# Reading a nanobody interface, swap by swap

The target, a Sel1 repeat family protein from Jiella (possibly one domain of it): MDIQGFLASVENGGAYVEADLLVDLGMRAALGRDGGVDLVSAHMYFNLADRKGAAGAAVYRQDVAQQMTRAEIVQALKAARHWLSLH

The starting nanobody, numbered sequentially rather than by an antibody scheme: QVQLVESGGGLVQAGGSLRLSCAASGLTDGIIASGWFRQAPGKEREFVAAILRGGLTDYADSVKGRFTISRDNSKNTQYLQMNSLKPEDTAVYYCAALARTGTLTGREFNYWGQGTQVTVSS

Backbone model:
């Protein structure tokens, strides 16, 4: 493996770290660690984490969605699309 | 509309175990999240653990691997199993719930128990 191949593997490892941050943000939002629950944000974070390959994120998203209205889910999907348009 | 009653607190030696219970009564069908917070003297209240109605759980880093939150749907009761207790776990433990009331206007836990004292001696 050359130096460029090594740097690509580190960037993929960095992507896994970022996905773990998104899972943590989703957990904080879903479970009210700061005293408040934000299911729309939680759904968005888990959606984004799943797209980045975080294991279990799709299951977490589905668990949160069970507690959401359809309007809240639409809002979360819009927020995820917006985030992806910026990154 | 929802009442929460904690039980199971007490005095225990370090390394010991306790199981806290939080029984919910009233209009409990709207509860979407339940959890535990704790407050030691002179400190801010801190998150311990929570569980969504669908089963998703999370824990504060300081208790991961030692504490387990669970729920018994048949009794409208949630539990906090506390193992390998340390003196720094000494606090008043509060049961909390978030009940949806038709709109998601309040995102804070809106029901709280009175608290139960847990004291861990060395």
């Amino acid at each position: 493996m050359d130096i460029q191949g090594f740097l690509a593997s580190v960037e993929n490892g960095g992507a896994y770290v970022e996905a773990d941050l998104l899972v943590d943000l989703g957990m904080r939002a879903a479970l009210g660690r700061d005293g408040g629950v934000d299911l729309v944000s939680a759904h968005m974070y888990f959606n984004l984490a799943d797209r980045k390959g975080a294991a279990g994120a799709a299951v977490y998203r589905q668990d949160v969605a069970q507690q959401m209205t359809r309007a809240e889910i639409v809002q979360a999907l819009k927020a995820a699309r917006h985030w992806l348009s910026l990154h | 509309q929802v009442q929460l009653v904690e039980s199971g607190g007490g005095l225990v030696q370090a390394g010991g175990s306790l199981r806290l219970s939080c029984a919910a009564s009233g209009l409990t069908d709207g509860i979407i999240a339940s959890g535990w917070f704790r407050q030691a003297p002179g400190k801010e209240r801190e998150f311990v653990a929570a569980i969504l109605r669908g089963g998703l759980t999370d824990y504060a880093d300081s208790v991961k691997g030692r504490f387990t939150i669970s729920r018994d749907n048949s009794k409208n009761t949630q539990y906090l199993q506390m193992n390998s207790l340390k003196p720094e776990d000494t606090a008043v433990y509060y049961c909390a719930a978030l009940a949806r009331t038709g709109t998601l206007t309040g995102r804070e836990f809106n029901y709280w128990g009175q608290g139960t004292q847990v004291t861990v001696s060395s």

The target site includes helical hydrophobic residues (Met27, Leu31, Phe46, Tyr60, Val64), a loop bearing Arg33 and Val37, and polar Gln67 and Glu72. All structures and effects described here are computed, not measured. Each design is compared with the incumbent, the best so far.

## 1. R107N

Q: What does R107N do in CDR3?

A: It is predicted to diminish binding. Binder Arg107 shares a backbone hydrogen bond with target Val37. Asparagine could make that bond too, so the contacts leave the loss unexplained, and its pose is uncertain.

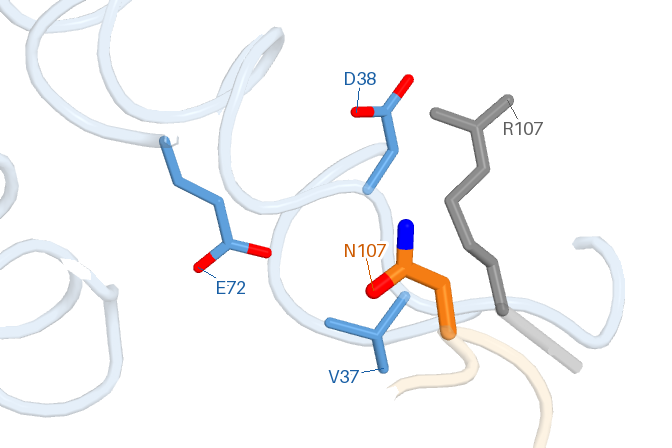
R107N near target Val37, Asp38 and Glu72, with the old side chain gray, the new orange and target residues blue. These views use one predicted model apiece and draw its polar contacts as dashes; some don't hold up in repeat predictions, and the text doesn't count them.

## 2. G54I

Q: How does G54I fare in CDR2?

A: It brings a large predicted loss. Binder Gly54 only grazes target Asp63, Gln66 and Gln67. Isoleucine yields no reliable pose; a branched hydrocarbon may crowd these polar neighbors.

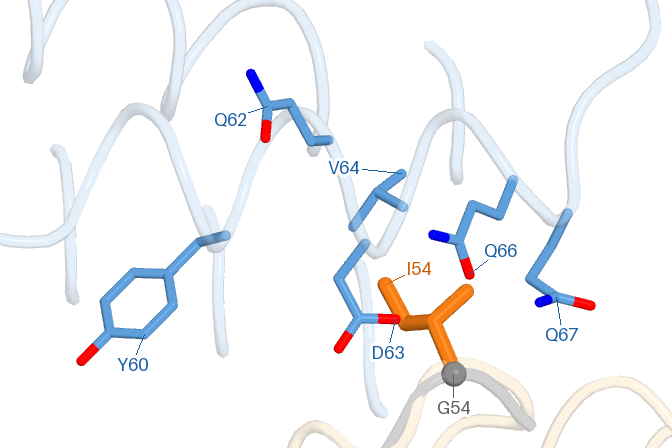
G54I, overlaid on the earlier pose, near target Asp63, Gln66 and Gln67.

## 3. L56M

Q: What about L56M, also in CDR2?

A: The swap is predicted to be damaging. Binder Leu56 nestles against target Met27, Leu31, Phe46 and Tyr60. Methionine is hydrophobic too, but being more flexible it may fit less snugly. Its placement is unresolved.

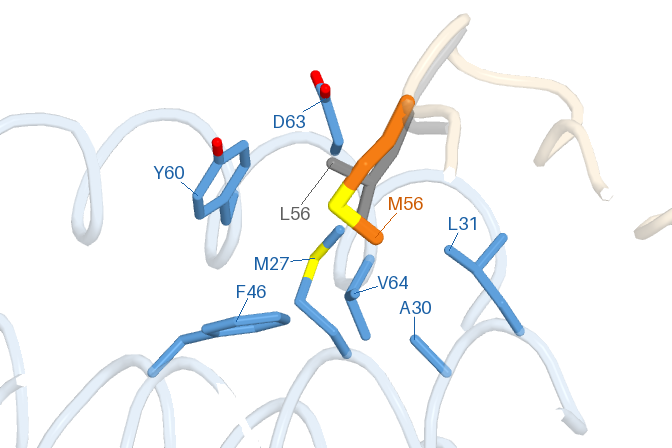
L56M among target Met27, Leu31, Phe46 and Tyr60.

## 4. D58V

Q: What follows from D58V in CDR2?

A: It is predicted to destabilize the complex severely. Binder Asp58 rests against target Leu31 and forms a salt bridge with target Arg33. Valine has no dependable pose, plausibly because it cannot pair with that charge.

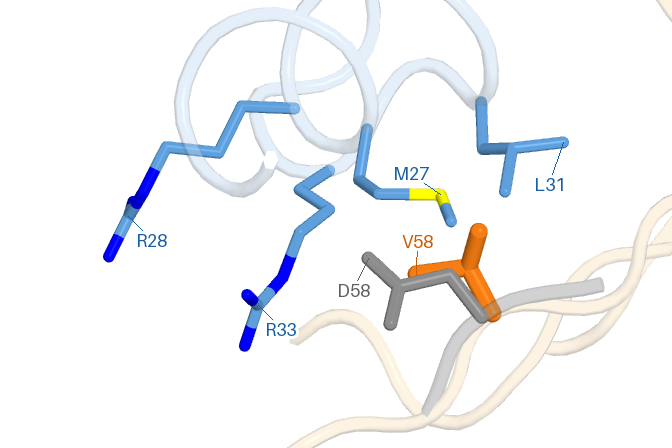
D58V, overlaid on the earlier pose, near target Leu31 and Arg33.

## 5. G54L

Q: How does leucine do at position 54, in G54L?

A: It is predicted to diminish binding sharply, with the pose again in doubt. Two bulky replacements suggest that glycine's small size or backbone freedom matters beside target Asp63, Gln66 and Gln67.

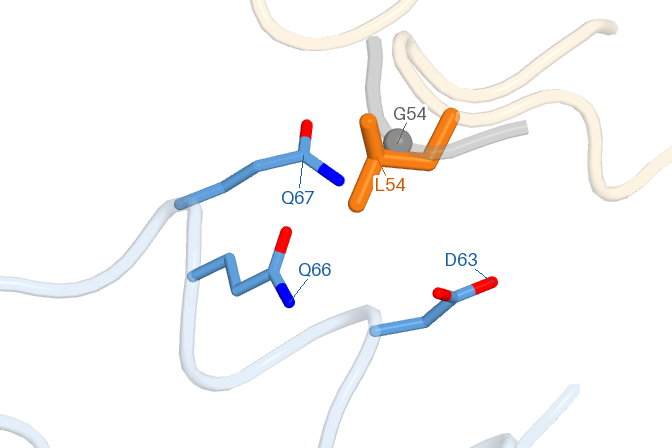
G54L near target Asp63, Gln66 and Gln67.

## 6. A33P

Q: What happens with A33P in CDR1?

A: A large loss is predicted, without a trustworthy pose. Binder Ala33 has no consistent target contact to lose. Proline restricts the backbone and removes its amide hydrogen, which might distort the binder locally.

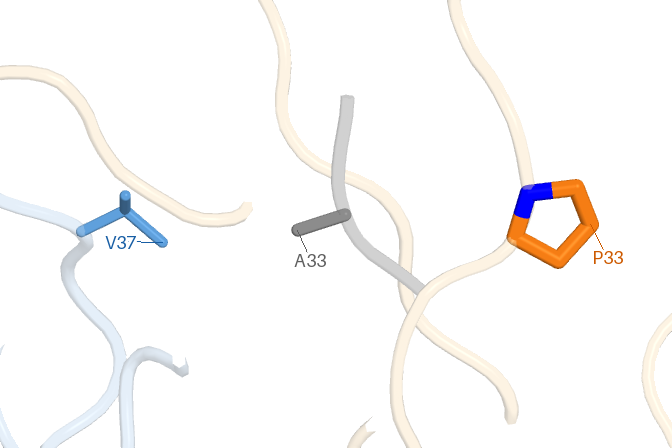
A33P, overlaid on the earlier pose, near target Val37.

## 7. R53N

Q: What does R53N change in CDR2?

A: It is predicted to be tolerated, with essentially no change, so the incumbent stays. Binder Arg53 lies against target Gln67, which the shorter asparagine merely brushes. That packing apparently contributes little here.

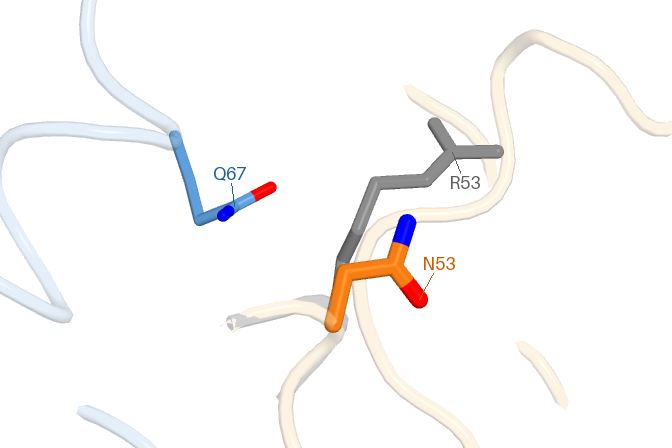
R53N beside target Gln67.

## 8. D58Y

Q: And an aromatic ring at position 58, in D58Y?

A: It is predicted to be highly damaging, and no clear pose emerges. Tyrosine can hydrogen-bond but, like valine, cannot replace aspartate's salt bridge to target Arg33. The negative charge seems important.

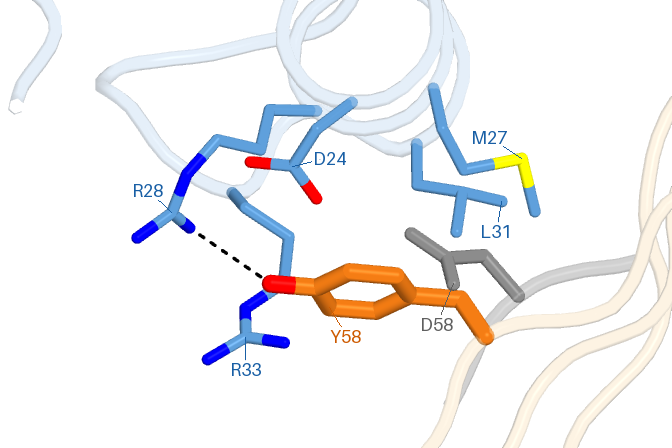
D58Y near target Met27, Leu31 and Arg33.

## 9. L56F

Q: How does L56F compare with the incumbent?

A: It gives a steep predicted loss and an uncertain pose. Phenylalanine's rigid ring may be too bulky for the space leucine fills among target Met27, Leu31, Phe46 and Tyr60.

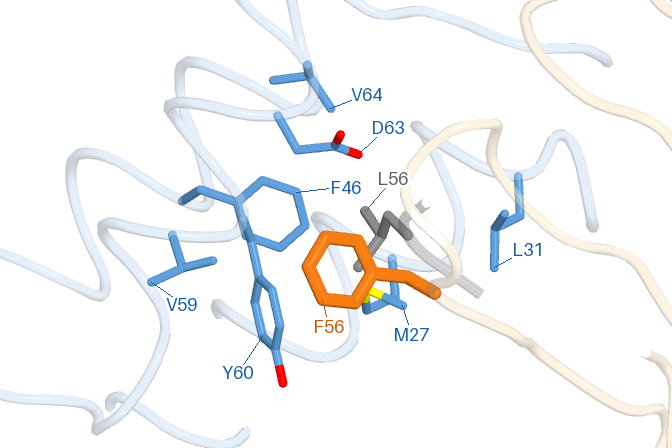
L56F among target Met27, Leu31, Phe46 and Tyr60.

## 10. L104F

Q: What is the effect of L104F in CDR3?

A: It is predicted to destabilize the complex. Binder Leu104 makes only glancing contact with target Glu72, and phenylalanine cannot be placed reliably. The contacts offer no clear reason.

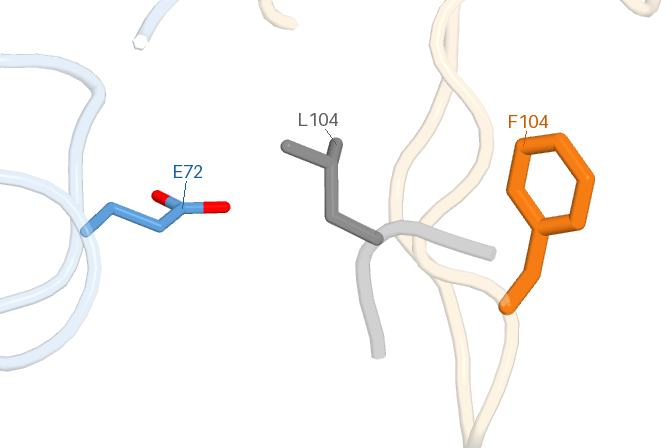
L104F, overlaid on the earlier pose, near target Glu72.

## 11. R100E

Q: What comes of reversing a CDR3 charge with R100E?

A: Predicted binding falls sharply. Binder Arg100 hydrogen-bonds to the backbone of target Gln67 and forms a salt bridge with target Glu72. Glutamate, whose pose is unsettled, can supply neither and would probably repel Glu72.

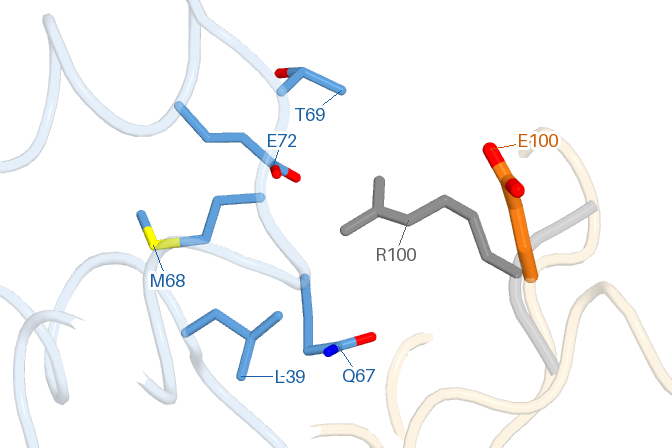
R100E, overlaid on the earlier pose, near target Gln67 and Glu72.

## 12. A50I

Q: Where does A50I in CDR2 leave the design?

A: With a large predicted loss. Binder Ala50 already sits against target Leu31, so isoleucine may simply lack room, though there is no firm pose to confirm this.

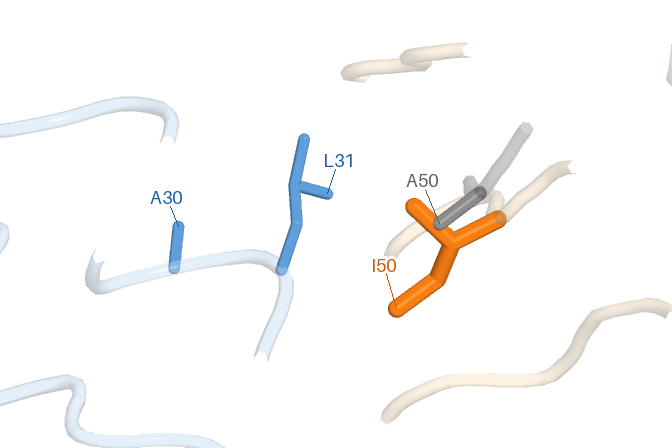
A50I near target Ala30 and Leu31.

## 13. T57L

Q: What does T57L do in CDR2?

A: It is predicted to boost binding greatly, and this design becomes the incumbent. Both threonine and leucine only skim target Met27 and Leu31, so direct contact does not explain the gain. Elsewhere, binder Leu104 acquires a backbone hydrogen bond with target Leu39, suggesting an indirect effect on how the binder sits.

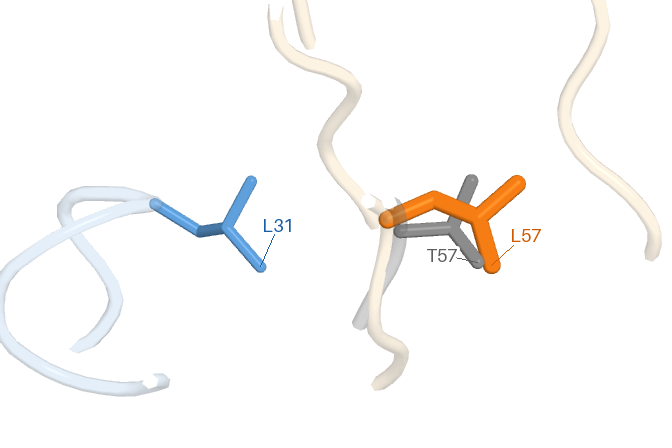
T57L near target Leu31.

## 14. R100K

Q: What happens when R100K is added to T57L?

A: It is predicted to be severely damaging, leaving the pose unclear. Lysine keeps the positive charge, so charge alone seems insufficient. Arginine's longer reach and branched hydrogen-bond donors may be needed to engage target Gln67 and Glu72 together.

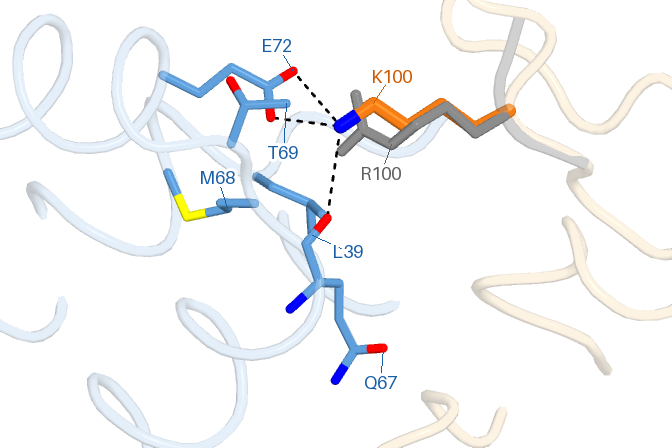
R100K near target Gln67 and Glu72.

## 15. E108P

Q: How does E108P fare in CDR3?

A: It is predicted to be advantageous and joins T57L in the incumbent. Glutamate and proline alike just graze target Gly35 and Gly36. With contacts unchanged, one possibility is that proline stiffens the loop next to binder Arg107, whose backbone meets target Val37.

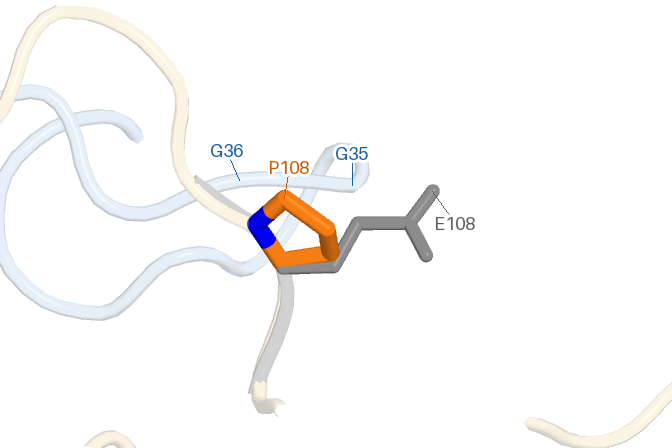
E108P near target Gly35 and Gly36.

## 16. L52F

Q: What does L52F bring to CDR2?

A: A large predicted loss. Binder Leu52 leans on target Leu31, whereas phenylalanine meets target Asp24, Met27, Arg28 and Leu31 in a different pose. The ring probably does not fit the earlier arrangement, and its extra neighbors do not compensate.

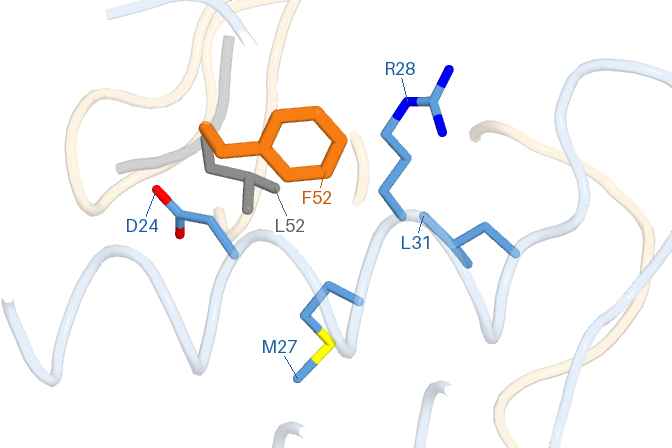
L52F, with the old binder overlaid on the new pose, near target Asp24, Met27, Arg28 and Leu31.

## 17. A33V

Q: What about valine in CDR1, with A33V?

A: It is predicted to stabilize the complex and is carried forward with T57L and E108P. Binder Ala33 by now brushes target Val37; valine presses against both Val37 and Leu31, plausibly filling a hydrophobic gap without proline's backbone constraints. Binder Leu52 gains packing on target Val64 and Gln67, and binder Arg53 a backbone hydrogen bond to Gln67, although binder Leu56 no longer packs against target Leu31.

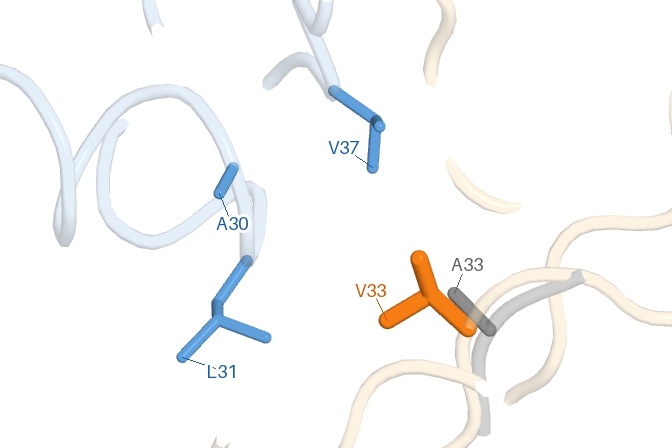
A33V near target Ala30, Leu31 and Val37.

## 18. L56A

Q: What results from a smaller side chain, in L56A?

A: A predicted loss, so the incumbent stands. Binder Leu56 lies against target Met27 and Tyr60, which alanine scarcely reaches. Binder Ile32 picks up contact with target Gln67, but binder Arg53 loses its hydrogen bonds there. Taken with methionine and phenylalanine, this suggests the patch selects for leucine's size and shape.

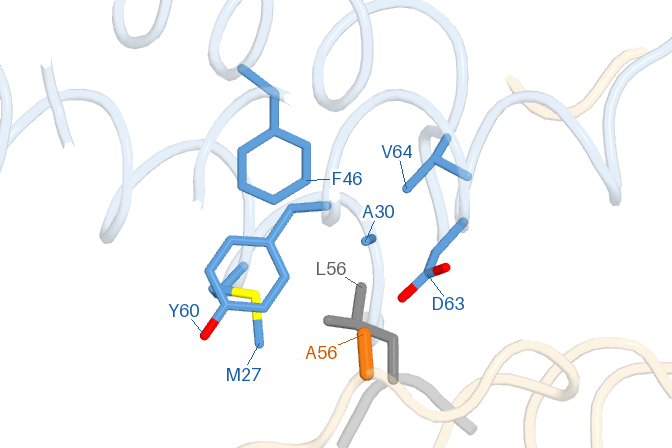
L56A among target Met27, Phe46, Tyr60 and Asp63.

## What this target wants

The best design, A33V/T57L/E108P, has a confidently modelled interface and a large predicted gain over the start.

Its sequence: QVQLVESGGGLVQAGGSLRLSCAASGLTDGIIVSGWFRQAPGKEREFVAAILRGGLLDYADSVKGRFTISRDNSKNTQYLQMNSLKPEDTAVYYCAALARTGTLTGRPFNYWGQGTQVTVSS

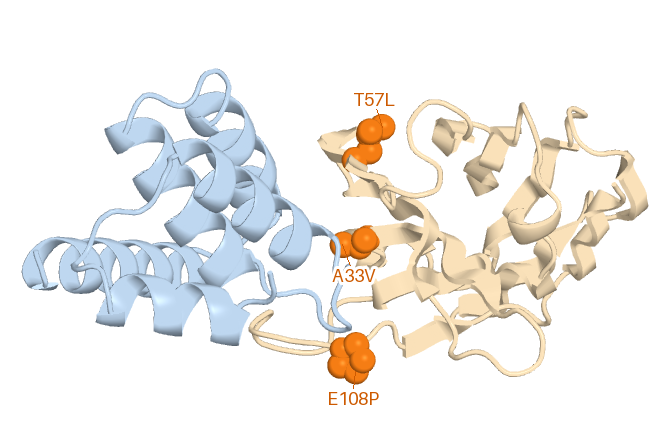
The final complex, target pale blue and binder pale orange, with side chains that differ from the start as orange spheres.

The predictions favor closely fitted aliphatic side chains on the target's hydrophobic surface: binder Val33 against Leu31 and Val37, Ala50 against Leu31, Leu52 against Val64, and Leu56 against Met27 and Tyr60.

They also favor two charged anchors: binder Asp58 for target Arg33, which framework Asp61 also pairs with, and binder Arg100 for target Gln67 and Glu72. In CDR3, binder Leu104, Gly106 and Arg107 hydrogen-bond backbone to backbone with target Val37, Leu39 and Val40. Binder Leu57 and Pro108 are preferred despite minimal contact, perhaps for shaping the loops.

On the binder, the predictions argue against added bulk at 50, 52, 54 and 104, proline at 33, asparagine at 107, and departures from Leu56, Asp58 or Arg100, even ones as mild as methionine for leucine or lysine for arginine.